Nanobody variants against a Mesorhizobium TonB domain

An aspartate on a short helix faces the binder at this site on a TonB C-terminal domain-containing protein from an unclassified Mesorhizobium. All structures and binding effects described here are computed, not measured.

Target sequence: MTSLLVVCSVSAHARQAVSVERIGDCLVLPVAAVDNHVKATFEVTLDKAGKVKSITVVSYDPHSEAAAEAARQLSKSVQKCWPPGVKTSPMRITVDLSKT

Starting nanobody: QVQLQESGGGLVQAGGSLRLSCAASGRTSNINNMGWYRQAPGKEREFVATINRSGVTIYADSVKGRFTISRDNAKNTVYLQMNSLKPEDTAVYYCAAIDGYYPNSPSEYVIKVYWGQGTQVTVSS

Predicted complex (target, then binder):
Amino acid sequence: MTSLLVVCSVSAHARQAVSVERIGDCLVLPVAAVDNHVKATFEVTLDKAGKVKSITVVSYDPHSEAAAEAARQLSKSVQKCWPPGVKTSPMRITVDLSKT
Amino acid sequence: QVQLQESGGGLVQAGGSLRLSCAASGRTSNINNMGWYRQAPGKEREFVATINRSGVTIYADSVKGRFTISRDNAKNTVYLQMNSLKPEDTAVYYCAAIDGYYPNSPSEYVIKVYWGQGTQVTVSS
Repeated sequence: MTSLLVVCSVSAHARQAVSVERIGDCLVLPVAAVDNHVKATFEVTLDKAGKVKSITVVSYDPHSEAAAEAARQLSKSVQKCWPPGVKTSPMRITVDLSKT
Repeated sequence: QVQLQESGGGLVQAGGSLRLSCAASGRTSNINNMGWYRQAPGKEREFVATINRSGVTIYADSVKGRFTISRDNAKNTVYLQMNSLKPEDTAVYYCAAIDGYYPNSPSEYVIKVYWGQGTQVTVSS
């Protein structure tokens, strides 16, 4: 077995200059978020190590059950895609898939 | 307002190549990042590659070494060269223009995404 630890290549990506801009390079976008043109704002708090301590949905548009679920799914994608080394906390992230 | 138009999709056998193009029009001066997402039937839309105005590229792990993104800033056009195609690459490919900005303070960040209508890529085994 020669599975020498592709994990190291993931670490190389983490050494880039830190910026929330990298979130967009990772996001998985729920079908409902795209199809309903969801705009959602999340409040993200970080621990001292810069890992996400909490993420809450502050607002979303349009107001529907599908959009609410899409916003929750999108918040999980934002958390999963959170880059290392961000110092700002709390931080608001808006993902805007609206037509406008 | 940004409008994006993809082209270059089609049917290709596994191992083959395709080149996608996406031309941006409208208020293109605000676009720093352009890129590609893809969506296979029954799946969420996933990131493929981005390139910023300075030519810095980022790729999804699943396409590294096989796909190359490039950009012609004078034409407001982004390209995706897809080599060594696999059936798993079958999807609608969407051009994206990403306008990321801090609207008021360093504690608020907005990711605004503009989309093309998509172009189908089908890789037969």

Numbering runs sequentially along each chain, not by an antibody scheme. The aspartate, target D25, meets the binder's CDR2 loop. CDR3 pairs backbone to backbone with target R92, T94 and D96, while the framework covers target V28, L29 and V34.

1. Binder N52, in CDR2, has no steady target contact. Should changing N to S at position 52 weaken binding? No, it is predicted to bind better than the start and becomes the running best. Serine rests against target D25, perhaps because a smaller side chain lets the loop settle closer.

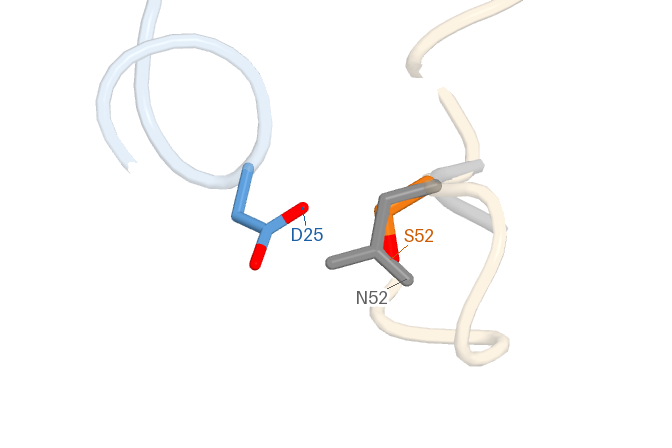
N to S at position 52, with the old binder laid onto the new pose, the old side chain gray, the new one orange and target D25 blue. Dashes in these pictures mark polar contacts in a single prediction; some don't hold up in repeat predictions, and the text doesn't count them.

2. Suppose T becomes A at position 57, another CDR2 residue without a steady target contact. Would that be an upgrade? No, the prediction is a wash, and T57 stays. Alanine finds no partner either, which probably explains the indifference.

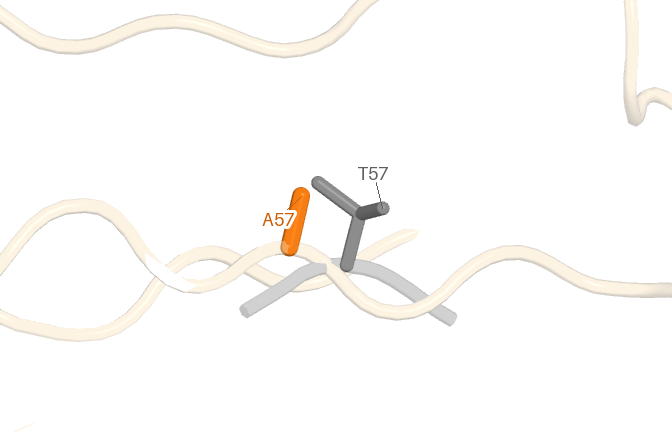
T to A at position 57, with no target residue near enough to draw.

3. Binder Y109, in CDR3, lies against target V20 and E21 and pairs its backbone with R92 and T94. Does Y to L at position 109 alter the hold? Yes, the modelled hold weakens, so Y109 stays. Leucine keeps the backbone bonds and touches target V20 and I93, but loses E21, and the pose shifts. The broad ring probably fills this spot better.

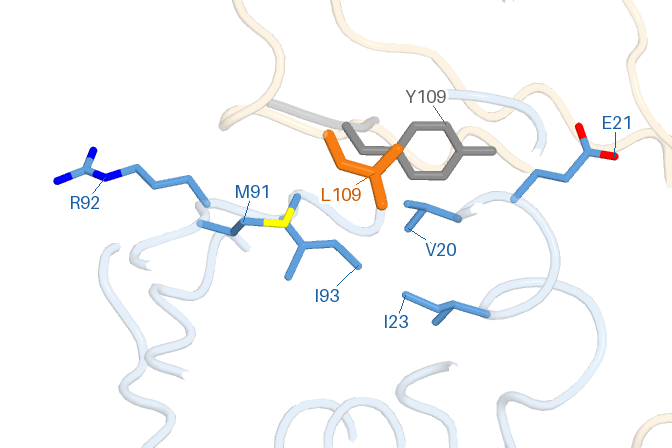
Y to L at position 109, among target V20, E21, I23, M91, R92 and I93.

4. Binder I58, in CDR2, rests on target V28. Should I to K at position 58 bind worse than the running best? Yes, it is predicted to, and I58 stays. Lysine leaves target V28 and only grazes D25 and C26. A charge near the aspartate apparently cannot replace the hydrophobic contact.

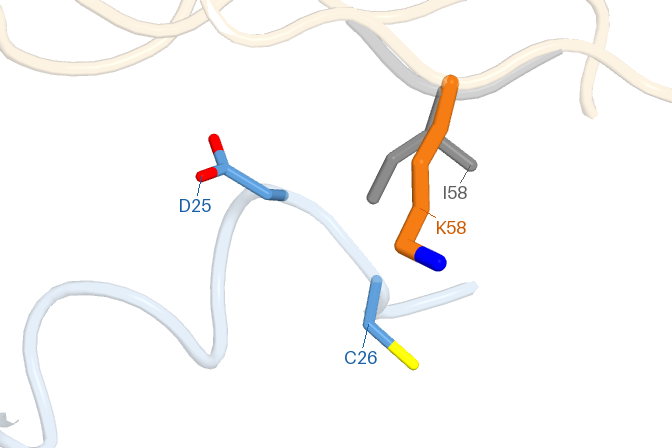
I to K at position 58 near target D25 and C26, with the old binder laid onto the new pose.

5. Suppose I becomes L at position 98, a CDR3 residue that just brushes target L27. Is that an upgrade? Yes, a predicted upgrade, and the new running best. Leucine lightly touches target L27 and L29. Elsewhere, binder S52 gains a hydrogen bond to target D25, and binder I58 and Y109 gain packing while I111 loses some. The faint local contacts do not explain the gain.

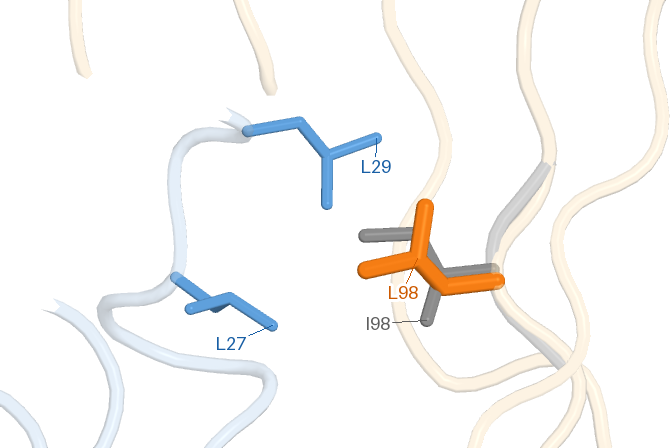
I to L at position 98, beside target L27 and L29.

6. Binder E108, in CDR3, skims target M91 and R92. With E to D at position 108, does the binder hold on differently? Not in the prediction, so E108 stays. Aspartate keeps the charge and the same glancing contacts, so the shorter reach seems unimportant.

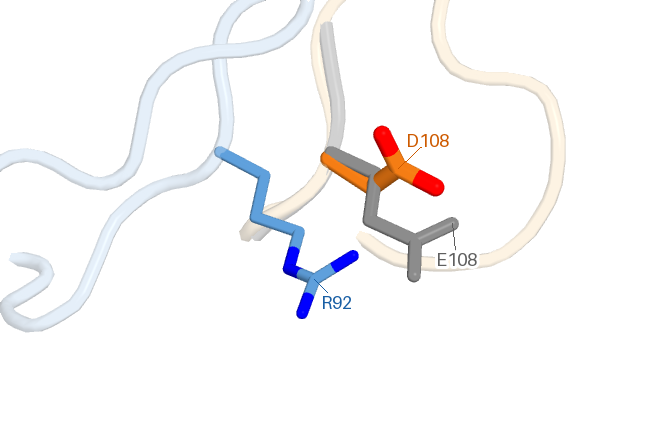
E to D at position 108, beside target R92.

7. Binder Y109 now packs against target V20, E21 and I93. Should Y to D at position 109 weaken binding? Yes, predicted binding is far worse, and Y109 stays. Aspartate keeps the backbone pairing but trades that packing for contacts with target A17 and M91 and a hydrogen bond to S19. A short acid probably suits this largely hydrophobic spot poorly, especially near target E21.

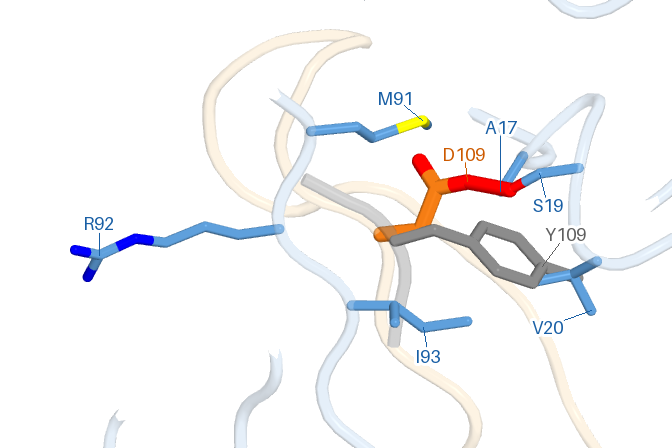
Y to D at position 109 near target A17, S19, V20, M91, R92 and I93, with the old binder laid onto the new pose.

8. Suppose S becomes R at position 54, Y becomes K at 102 and K becomes L at 112. Binder S54 hydrogen-bonds to target D25, and binder Y102 touches target V20 and bonds to E21. Binder K112 forms a salt bridge with target D96 and bonds to the backbone of S98 and T100. Is the set an upgrade? No, it computes as a wash and is not kept. Binder R54 gains a salt bridge to target D25 but nears the like-charged R22. Binder K102 only grazes the target, and L112 keeps just the packing on target D96. Gains and losses may cancel.

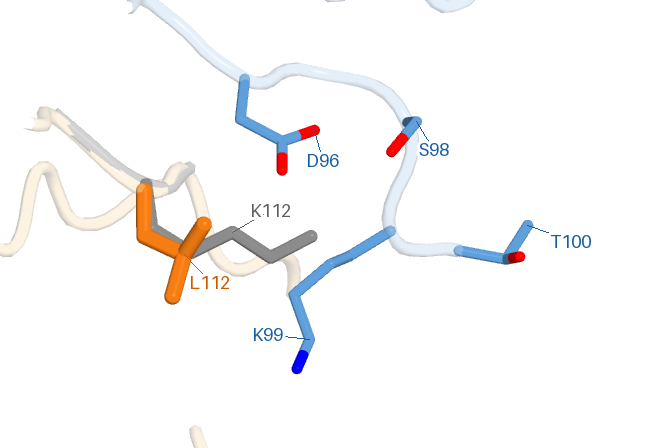
K to L at position 112, beside target D96, S98, K99 and T100.

9. Binder N32, in CDR1, bonds to the backbone of target E21, binder Y102 contacts target V20 and E21, and binder I111 pairs with target T94 and D96. Do N to P at position 32, Y to R at 102 and I to R at 111 alter the hold? Yes, the predicted hold is far weaker, and none is kept. No reliable bound arrangement emerges, so there are no contacts to read. Proline may distort CDR1, or arginine may disrupt the paired strand, but no single change can be blamed.

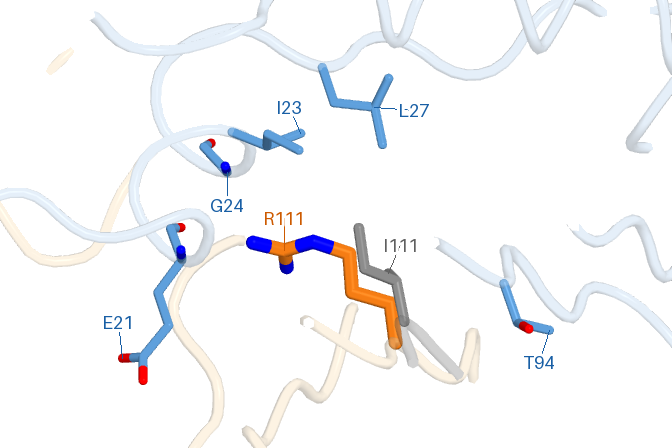
I to R at position 111, with the variant laid onto the earlier design's pose near target E21, I23, G24, L27 and T94.

10. Binder K112 has its salt bridge to target D96 and its bonds to S98 and T100. Should K to Y at position 112 bind worse? No, about the same is expected, and K112 stays. Tyrosine gives up those polar links and lies against target D96 and K99. Either the packing compensates or the salt bridge contributes little.

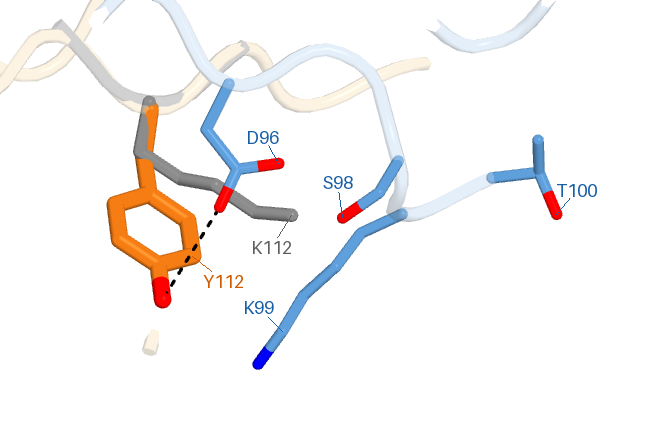
K to Y at position 112, beside target D96, S98, K99 and T100.

11. Binder N32 and N33 bond to the backbone of target E21 and G24 respectively, and binder V56 touches target D25. Would N to L at position 32, N to S at 33 and V to R at 56 be an upgrade? Yes, predicted binding improves, making this the running best. Binder L32 leans on target E21, binder S33 grazes target G24, and binder R56 rests on target D25. Binder R53 also gains a salt bridge to target E21, which binder Y102 releases. The loops may fit the helix better, though this variant alone cannot divide the credit.

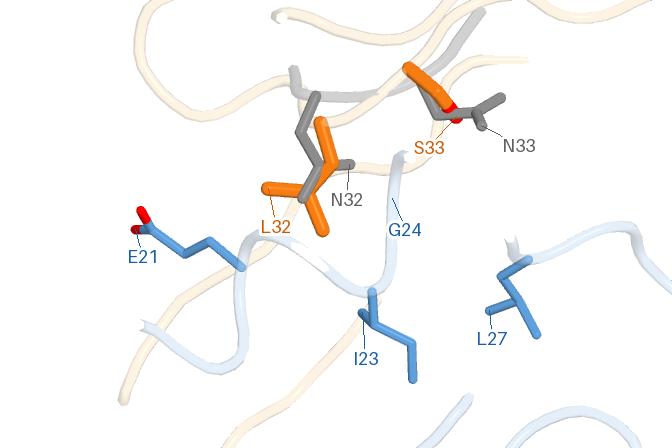
N to L at position 32 and N to S at 33, near target E21, I23, G24 and L27.

12. Binder S52 touches and hydrogen-bonds to target D25. Does S to L at position 52 change the grip? Yes, the modelled grip loosens, so S52 stays. Leucine still touches target D25 but cannot make the bond, and the framework loses contacts with target L29, V31 and D35. Extra bulk may push the binder out of place.

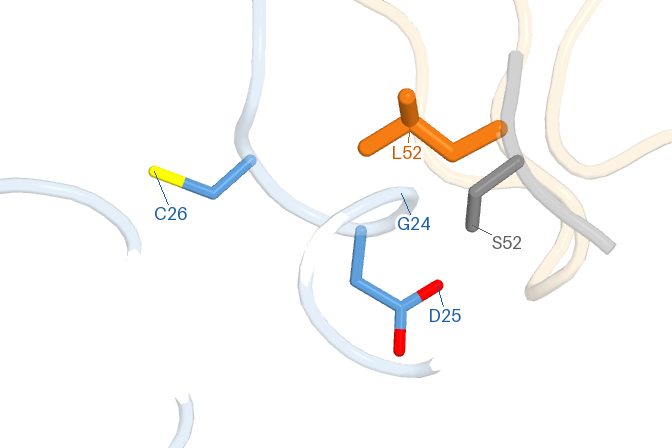
S to L at position 52, beside target G24, D25 and C26.

13. Binder R53, in CDR2, forms a salt bridge with target E21. Should R to S at position 53 weaken binding? No, the prediction is about level, and R53 stays. Serine makes no steady contact, suggesting that the bridge adds little, as is common for charge pairs exposed to water.

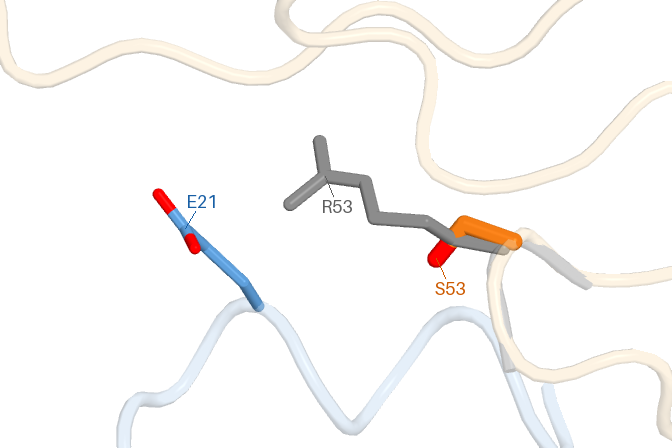
R to S at position 53, beside target E21.

14. Suppose S becomes N at position 52, Y becomes V at 102 and V becomes W at 113. Binder S52 bonds to target D25, binder Y102 touches target V20, and binder V113 sits against target L29 and L97 while pairing with D96. Is that an upgrade? No, it is a large predicted downgrade and is dropped. Asparagine and tryptophan keep their predecessors' contacts, valine loses touch with the target, and binder S54 loses its bond to target D25. Crowding at 52 or 113 is plausible, but the effects are not separated.

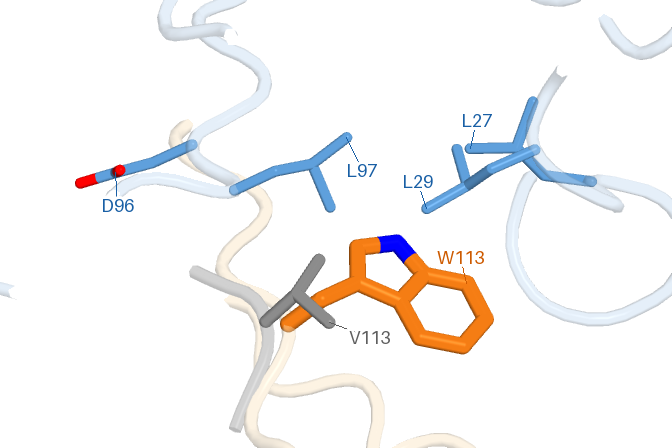
V to W at position 113, among target L27, L29, D96 and L97.

15. Binder R56 rests on target D25. With R to V at position 56, does the binder hold on differently? Not really, by prediction, so R56 stays. Valine makes the same contact. Since this undoes one change from variant 11, that gain probably comes from position 32, position 33 or both.

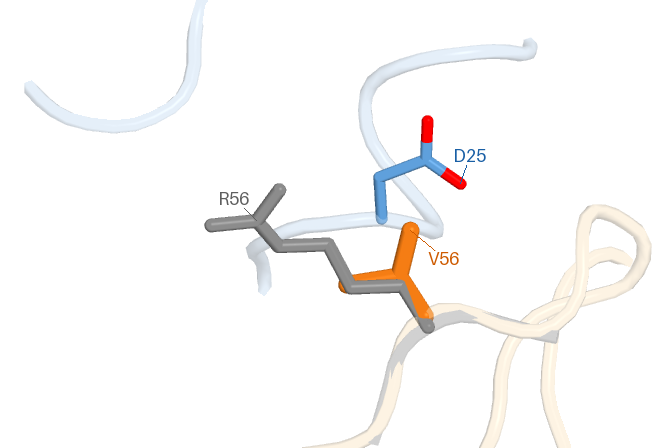
R to V at position 56, beside target D25.

16. Binder S52 sits against target D25 and hydrogen-bonds to it. Should S to R at position 52 bind worse than the running best? Yes, it is expected to, and S52 stays. Arginine touches target D25 and bonds to the backbone of D25 and C26, without a salt bridge. Binder I58 loses its packing on target C26 and V28, as does binder Y37 on target L29. Size again seems to be the problem.

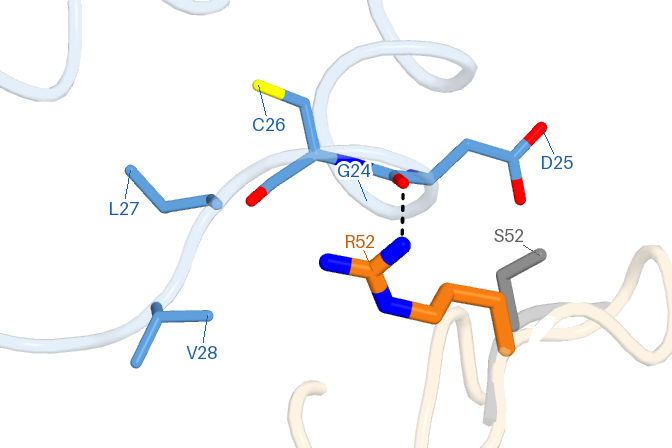
S to R at position 52, near target G24, D25, C26, L27 and V28.

The best design overall is variant 11, predicted to bind far better than the start. It carries N to L at position 32, N to S at 33, N to S at 52, V to R at 56 and I to L at 98.

Final sequence: QVQLQESGGGLVQAGGSLRLSCAASGRTSNILSMGWYRQAPGKEREFVATISRSGRTIYADSVKGRFTISRDNAKNTVYLQMNSLKPEDTAVYYCAALDGYYPNSPSEYVIKVYWGQGTQVTVSS

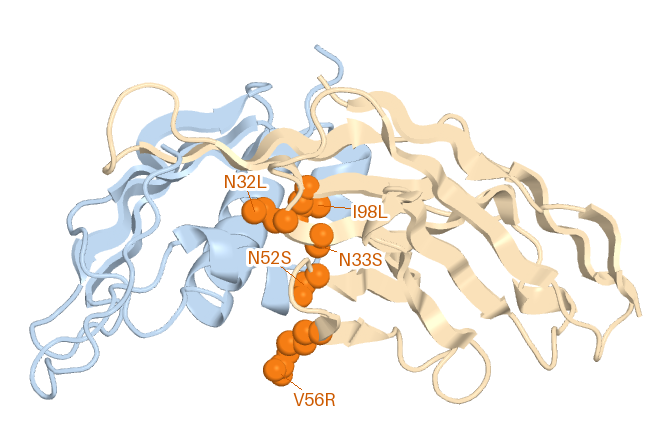
The final complex, with the target pale blue, the binder pale orange and side chains that differ from the start as orange spheres.

What does this target want from a binder? The predictions favor a CDR3 strand that pairs with target R92, T94 and D96 through binder positions 107, 109, 111 and 113, alongside framework packing on target V28, L29, V31 and V34. Among the side chains tried, they favor aromatic tyrosine at 109, hydrophobic isoleucine at 58, leucine at 98 and a small serine at 52 facing target D25. Leucine at 32 and serine at 33 are supported only as a pair.

Binder positions 53, 56, 57, 108 and 112 tolerate the changes tried, even where a salt bridge is lost. The predictions argue against bulk at 52, lysine at 58, and leucine or especially aspartate at 109. Proline at 32, arginine at 111, tryptophan at 113 and arginine or valine at 102 also call for caution, though each appears only alongside other changes.